Designing a nanobody against a diguanylate cyclase

We begin with a tyrosine. It sits in a loop of our target, a diguanylate cyclase from Gammaproteobacteria, beside a hydrophobic surface built from strands and a helix. Our binder is a nanobody, and every binding outcome we discuss is a prediction drawn from a model of the two proteins together, with nothing measured.

Here is the target: MQYVTTPPLSLIAIDLDHFKAINDQYNHQVGDAVLKEFVHLVQKLLRPSDLLSRTGGEEFAVLLPDTDLEEAGQIAERLRQRLEHCVLAVERQQIRVTISLGVAQYHHPNETIKDWFNSADTLLYRAKRNGRNRVEVEPH

And here is the starting nanobody: QVQLVESGGGLVQAGGSLRLSCAASGFTDEPLIQAWYRQAPGKEREWVAAIYWQFSGTKYADSVKGRFTISRDNAKNTVYLQMNSLKPEDTAVYYCYVFSGGGYWGQGTQVTVSA

Folding the sequences together gives this model.
């Protein structure tokens, strides 16, 4: 049976918790290495269709095609847990870092792409205000 | 109004090549995603390859990596799927998909790969 529908599309906004403190405690070279190891670890957990992109200094986004809100929340929580339980070996240092994540699904047709990105960003900032090392998922 | 027209499908022997085209018109903004999906008889539609414009990335399903190449000709507003080393398992209806403020599908083009 063939069907034609708009596949669900979700976005995860990510920020590394206390990244400035890593730069301050060590240096920018260590901080850059932490970002590179973060990217490596996240890429291993994503599907071939998923796209990880850097949106700022320590800010990232994951674009999740064919992914509804519940699935995106599960992916985000898996990322959070993996980072929480991981020690990054970078520049002869052993560094622990956590991430905060905001998760939003695109709500066609009543939402613009900008509104969707802003929703994920707002949820990310809520995760940071609510204690960091957490996932905030869009309410219904 | 957004229109997507696929072409380039057909019958080909295993090991052969085909190039699918998806001509797009009616877009007001640059698309976020341009992709190909396929649906084999009795199976669900599956993602094959995509271009993510704002992120300058291309991605491929594991089953087609190294054999298929997605590309775009901006002058013709057309996305291509170059399919090499085709296998009978690649037999399917191939659908063009564009995300630009919403998801839009083409009507599909049949690809049949004979043993």
């Amino acid at each position: 049976m063939q069907y034609v529908t708009t596949p669900p599309l979700s976005l995860i906004a990510i920020d590394l918790d206390h990244f400035k403190a890593i730069n301050d405690q060590y240096n920018h070279q260590v901080g850059d290495a932490v970002l590179k190891e973060f990217v490596h670890l996240v890429q291993k957990l994503l599907r071939p269709s998923d796209l990880l992109s850097r949106t700022g200094g320590e800010e990232f986004a994951v674009l999740l095609p064919d992914t509804d809100l519940e699935e995106a929340g599960q992916i985000a929580e898996r990322l959070r847990q993996r980072l929480e339980h991981c020690v990054l070996a970078v520049e002869r240092q052993q560094i622990r870092v956590t991430i905060s994540l905001g998760v939003a699904q695109y709500h066609h047709p009543n939402e613009t792409i900008k509104d969707w990105f802003n929703s994920a960003d707002t949820l990310l900032y809520r995760a940071k205000r609510n204690g960091r090392n957490r996932v905030e998922v869009e309410p219904h | 109004q957004v229109q997507l027209v696929e072409s380039g499908g057909g019958l080909v022997q295993a090991g052969g090549s085909l190039r699918l085209s998806c001509a797009a018109s009616g877009f007001t903004d640059e698309p976020l995603i341009q992709a190909w999906y396929r649906q084999a008889p009795g199976k669900e539609r599956e993602w094959v390859a995509a271009i993510y414009w704002q992120f300058s990335g291309t991605k491929y399903a594991d089953s087609v990596k190294g054999r298929f190449t997605i590309s775009r000709d901006n002058a013709k507003n057309t996305v291509y799927l170059q399919m090499n080393s085709l296998k009978p398992e690649d037999t399917a209806v191939y659908y063009c998909y564009v995300f630009s403020g919403g998801g839009y599908w083409g009507q599909g083009t049949q690809v049949t790969v004979s043993a």

We number sequentially along each chain, without an antibody scheme. That tyrosine is target Y106, and the binder meets it with CDR3. CDR2 covers the target's strand residues L51 and L63, while framework residues reach neighbouring loops. Each round modifies the best design so far, which we call the reference, and is compared with it.

Round one, I33V/G101R, is predicted to be deleterious. In the reference, I33 of CDR1 rests on target L9 and L63, and the backbone of G101 in CDR3 hydrogen-bonds to target Y106 and H108. The variant has no reliable pose, and we cannot separate the shorter side chain from the bulky, charged one.

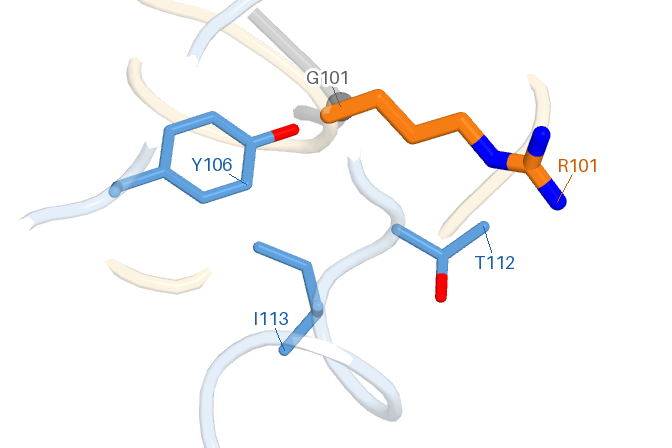
G101R near target Y106, T112 and I113, with the old side chain gray, the new one orange and target residues blue. These views use one predicted model apiece and draw its polar contacts as dashes; the text counts only contacts that most of the models share.

Round two tries G101A alone, and it is predicted to diminish binding. Adding just a methyl group leaves the model unsure of the pose. Perhaps, in this setting, it disturbs the backbone shape that reaches target Y106 and H108.

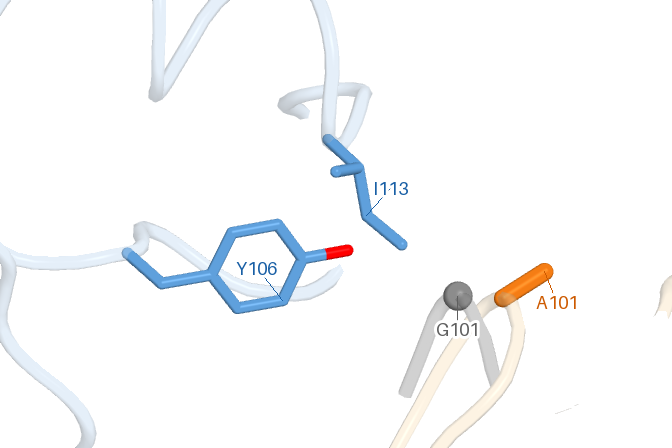
G101A, laid onto the earlier design's pose, with target Y106 and I113.

In round three, F55S/G101S is predicted to be damaging. F55 in CDR2 lies across target L51, S53 and L63, a mostly greasy surface that a small polar serine would cover poorly. But position 101 changes too, and no dependable pose emerges to tell us which matters.

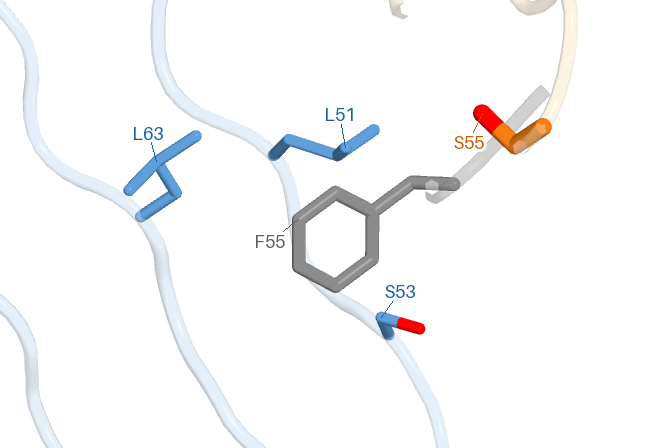
F55S, laid onto the earlier design's pose, with target L51, S53 and L63.

Round four brings I33Y/G101N, which is predicted to boost binding greatly and becomes the reference. Y33 trades the isoleucine's contacts with target L9 and L63 for packing on P65, and aromatic rings often sit well against proline. N101 only grazes target Y106, T112 and I113, without the glycine's backbone bonds. So position 101 can accept a side chain, although the gain belongs to the pair.

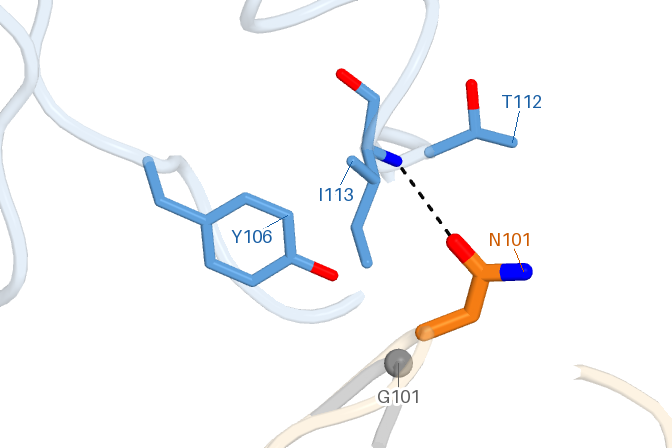
G101N with target Y106, T112 and I113.

For round five we have F99Y, predicted to be strongly deleterious. F99 in CDR3 nestles among target L9, Y106 and I113. Tyrosine adds only a hydroxyl, yet the pose becomes uncertain. We might infer that this hydrophobic pocket offers a polar group neither room nor a partner.

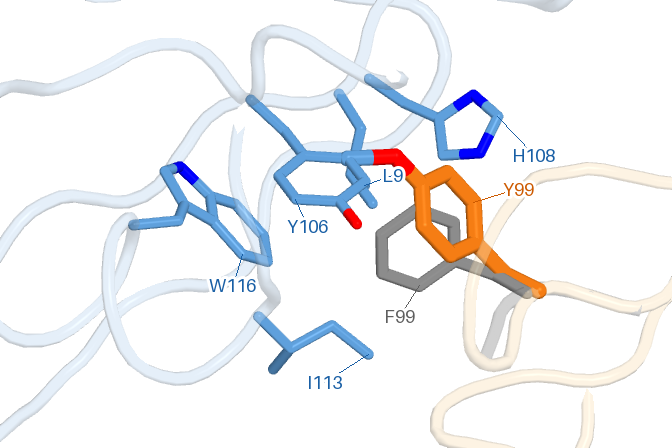
F99Y with target L9, Y106, H108, I113 and W116.

G102A, in round six, is predicted to diminish binding. The backbone of this CDR3 glycine hydrogen-bonds to target Y106, whereas alanine just brushes Y106 and H108. Binder N101 picks up a backbone bond to Y106, apparently without making up the loss. Glycine's flexibility may be what lets the loop fit here.

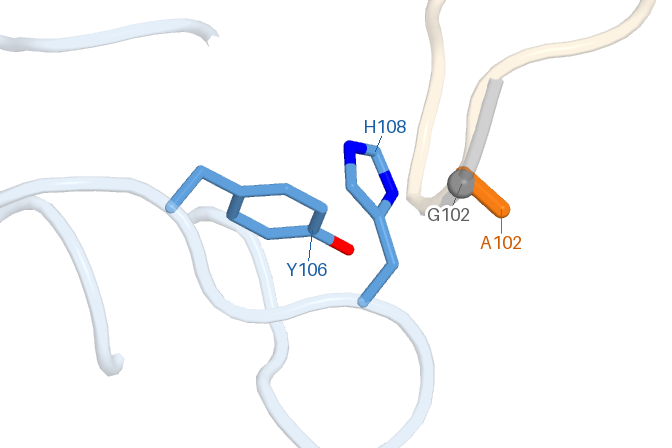
G102A with target Y106 and H108.

Round seven combines L32W/Y97D, and the prediction is severely damaging. L32 in CDR1 fits against target L63, I113 and W116, and Y97 in CDR3 leans on target P7. Tryptophan could crowd the first site, and aspartate replaces a ring with a charge at the second. With no trustworthy pose, both remain conjectures.

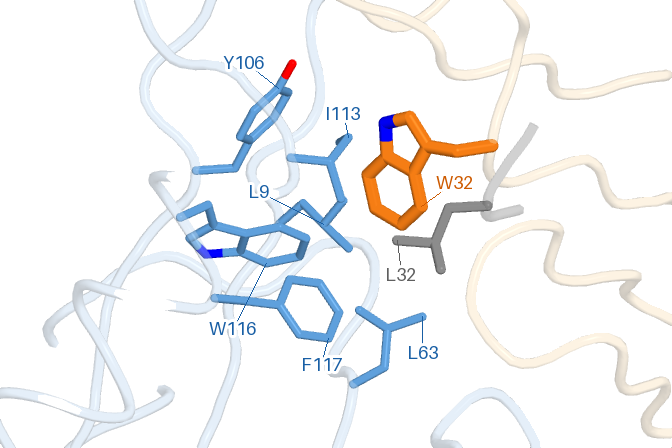
L32W with target L9, L63, Y106, I113, W116 and F117.

In round eight, Y97V/F99V is predicted to be highly deleterious. V97 still meets target P7, and V99 keeps L9 and Y106 but no longer reaches I113. Binder S100 gains a backbone hydrogen bond to Y106. Valine is hydrophobic, so the likely shortfall is size and shape, at either position or both.

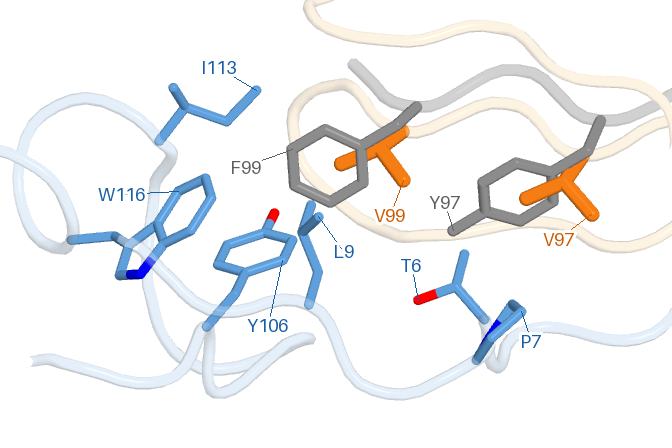
Y97V/F99V with target T6, P7, L9, Y106, I113 and W116.

Round nine, F99Y/N101L, is predicted to diminish binding sharply. No convincing pose replaces the fit of F99 against target L9, Y106 and I113, or the light touch of N101 nearby. Since F99Y does similar harm alone, we learn only that leucine fails to rescue it.

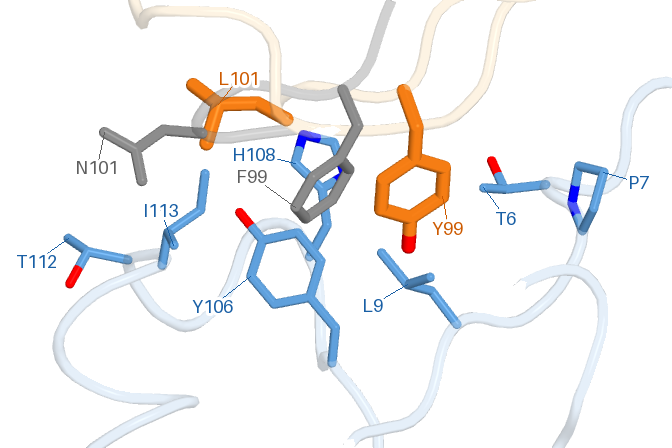
F99Y/N101L with target T6, P7, L9, Y106, H108, T112 and I113.

Y52A/N101G, our tenth round, is predicted to be neutral, and the reference stays. Y52 in CDR2 hydrogen-bonds to the backbone of target S49 and covers L51 and L63, while alanine scarcely reaches L51. But binder Y33 now packs on both leucines, and the backbones of G101 and Q54 bond to target Y106 and S53, respectively. These new contacts plausibly offset the missing ring.

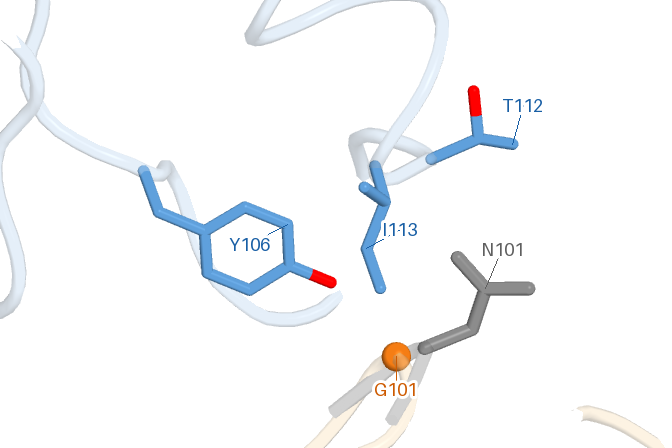
N101G with target Y106, T112 and I113.

Round eleven makes G103S, which is predicted to be beneficial and is carried forward. This CDR3 position skims target T6 and H108, and serine adds a faint contact with L9. Elsewhere, framework R45 gains a hydrogen bond to the backbone of target T5, while binder L32 loses its packing on W116. The local contacts explain little, so the benefit may come from a small shift in how the binder sits.

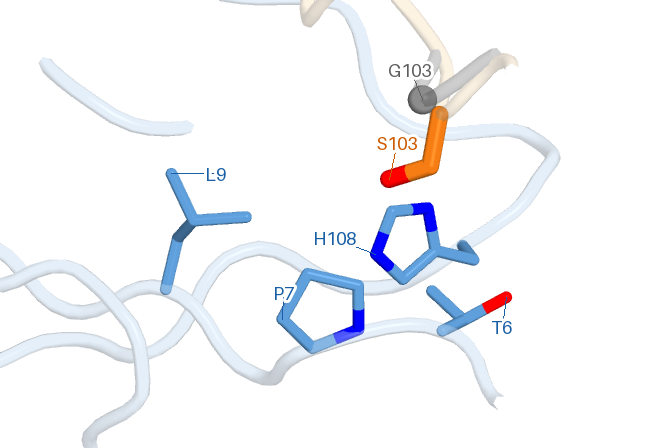
G103S with target T6, P7, L9 and H108.

With Y52L/K59P in round twelve, we get a strongly deleterious prediction. Alongside Y52, K59 of CDR2 packs on target L51 and hydrogen-bonds to the backbone of D50. Neither leucine nor proline has a side chain that can donate such a bond, and the model cannot settle on a pose.

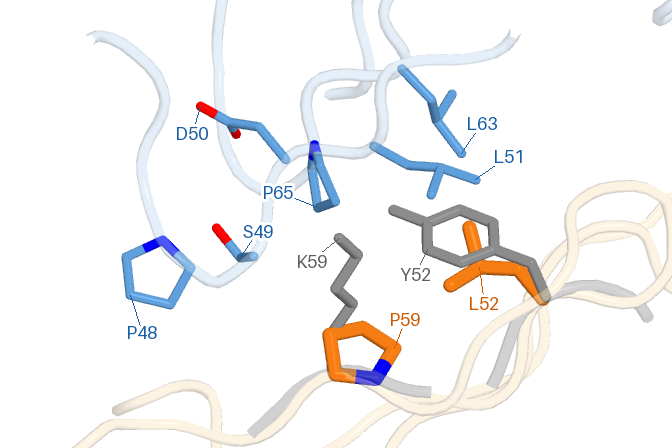
Y52L/K59P with target P48, S49, D50, L51, L63 and P65.

Round thirteen isolates Y52L, and it is predicted to be very damaging, again with an uncertain pose. Losing the bond to target S49 is unlikely to be the whole story, because alanine was tolerated alongside N101G. Perhaps branched leucine fits poorly over target L51 and L63 while also keeping binder Y33 from filling in.

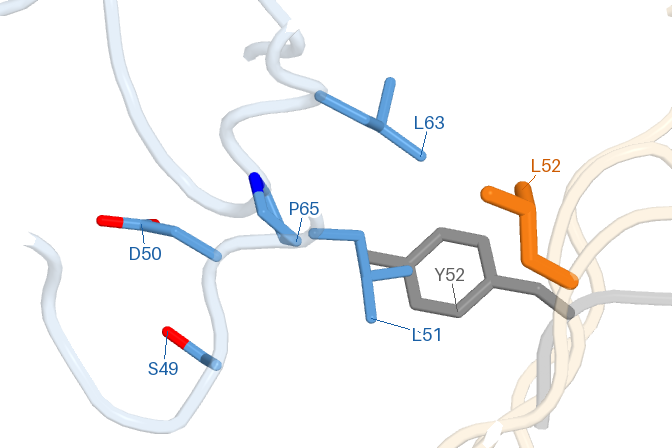
Y52L with target S49, D50, L51, L63 and P65.

In round fourteen, F99H is predicted to diminish binding substantially. In the current reference, F99 touches target W116 as well as L9, Y106 and I113. Histidine keeps only L9 and Y106, though binder L32 regains W116 and S103 packs on T6. A smaller, more polar ring seems unable to span the pocket to its helical side.

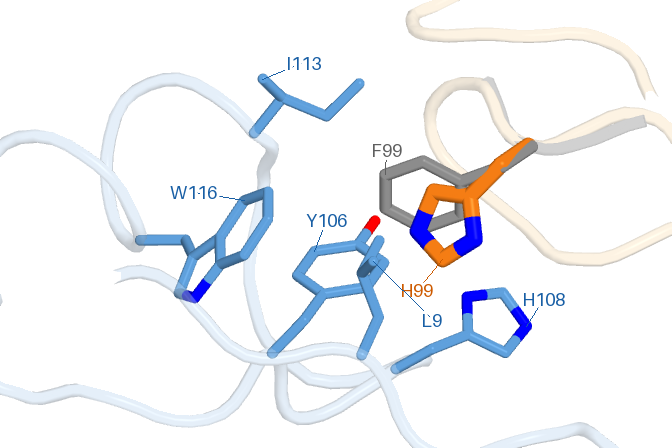
F99H with target L9, Y106, H108, I113 and W116.

Round fifteen pairs F99G/G102A and is predicted to be heavily deleterious. It strips the ring from that same pocket and alters the glycine that bonds to target Y106. No reliable pose remains, in keeping with earlier changes at each position.

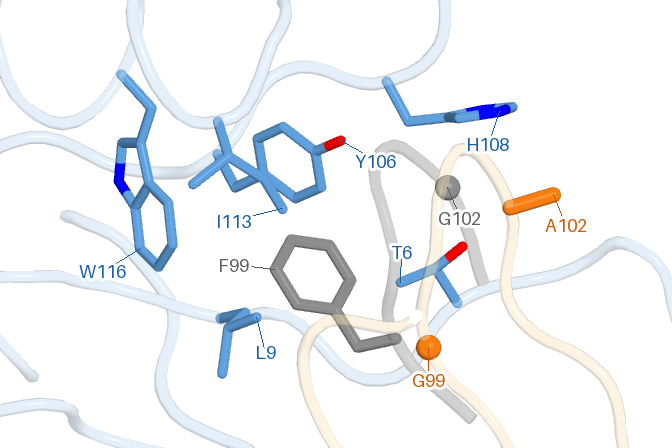
F99G/G102A with target T6, L9, Y106, H108, I113 and W116.

Q54R/G57A, in round sixteen, is predicted to be advantageous and becomes the reference. Neither CDR2 position had a steady contact before. Now R54 lightly touches target I113, A57 grazes L51, and binder K59 adds packing on S49. The loop may sit more snugly, but these modest contacts do not tell us which substitution helps.

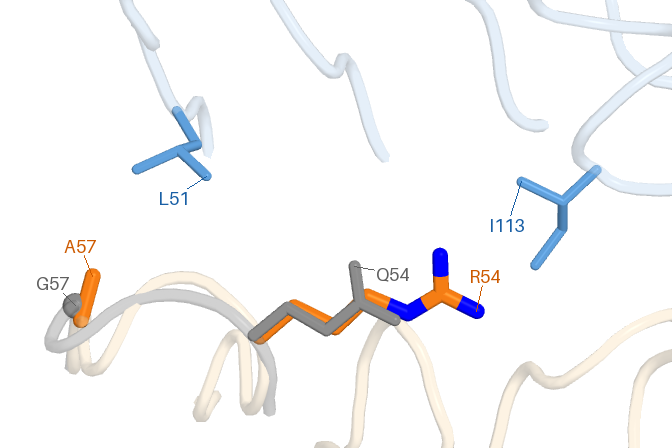
Q54R/G57A with target L51 and I113.

Round seventeen, G102Y/S103N, is predicted to be deleterious. N103 goes from serine's glancing contacts to packing on target T6 and hydrogen-bonding to H108. Binder Q39, F99 and N101 also gain contacts, with target Y3, H108 and Y106, respectively. However, Y102 gives up the backbone bond to Y106 and hardly touches P109, and K59 loses S49. As with G102A, replacing the glycine may cost more than the new contacts repay, though here it is not isolated.

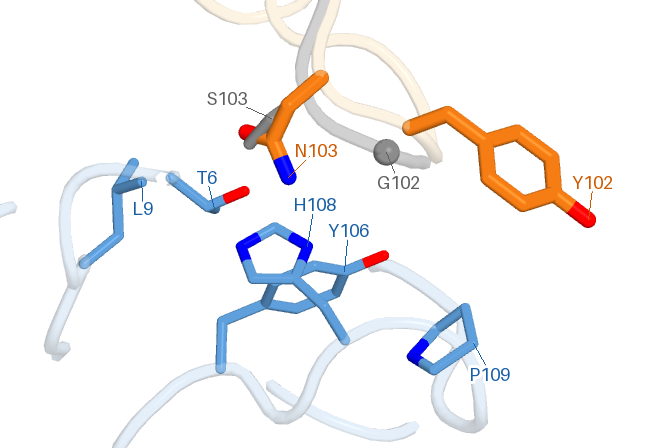
G102Y/S103N with target T6, L9, Y106, H108 and P109.

Our best design is therefore the one from round sixteen. It carries I33Y/Q54R/G57A/G101N/G103S, has a confidently modelled interface, and is predicted to bind far better than the start.

Here is its sequence: QVQLVESGGGLVQAGGSLRLSCAASGFTDEPLYQAWYRQAPGKEREWVAAIYWRFSATKYADSVKGRFTISRDNAKNTVYLQMNSLKPEDTAVYYCYVFSNGSYWGQGTQVTVSA

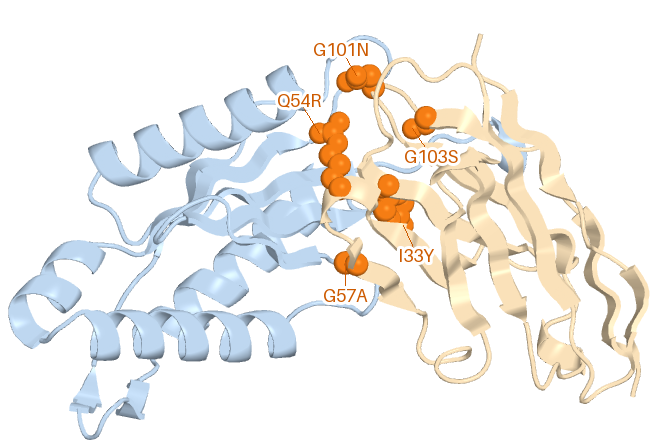
The final complex, with the target pale blue, the binder pale orange and side chains that differ from the start as orange spheres.

So what does this target want? The predictions favor phenylalanine at binder position 99, filling the pocket of target L9, Y106, I113 and W116, and glycine at 102, with its backbone bonded to Y106. They favor Y33 on target P65 together with N101, which in the final model hydrogen-bonds to the backbone of I113. A small serine suits 103, and R54 with A57 helps as a pair.

Over target L51 and L63, the favored design keeps the aromatic rings of Y52 and F55, with Y52 and K59 bonding to the backbone of S49 and D50. Binder L32 meets target I113, and Y97 and W105 rest on P7. From the framework, W47 covers target P48 and S49, Y37 bonds to D66, and R45 bonds to T5. Apart from Y52, these supporting positions are untested or changed only in pairs, so their needs are less certain.

The predictions argue against a smaller or more polar residue at 99, a side chain at 102, and leucine at 52.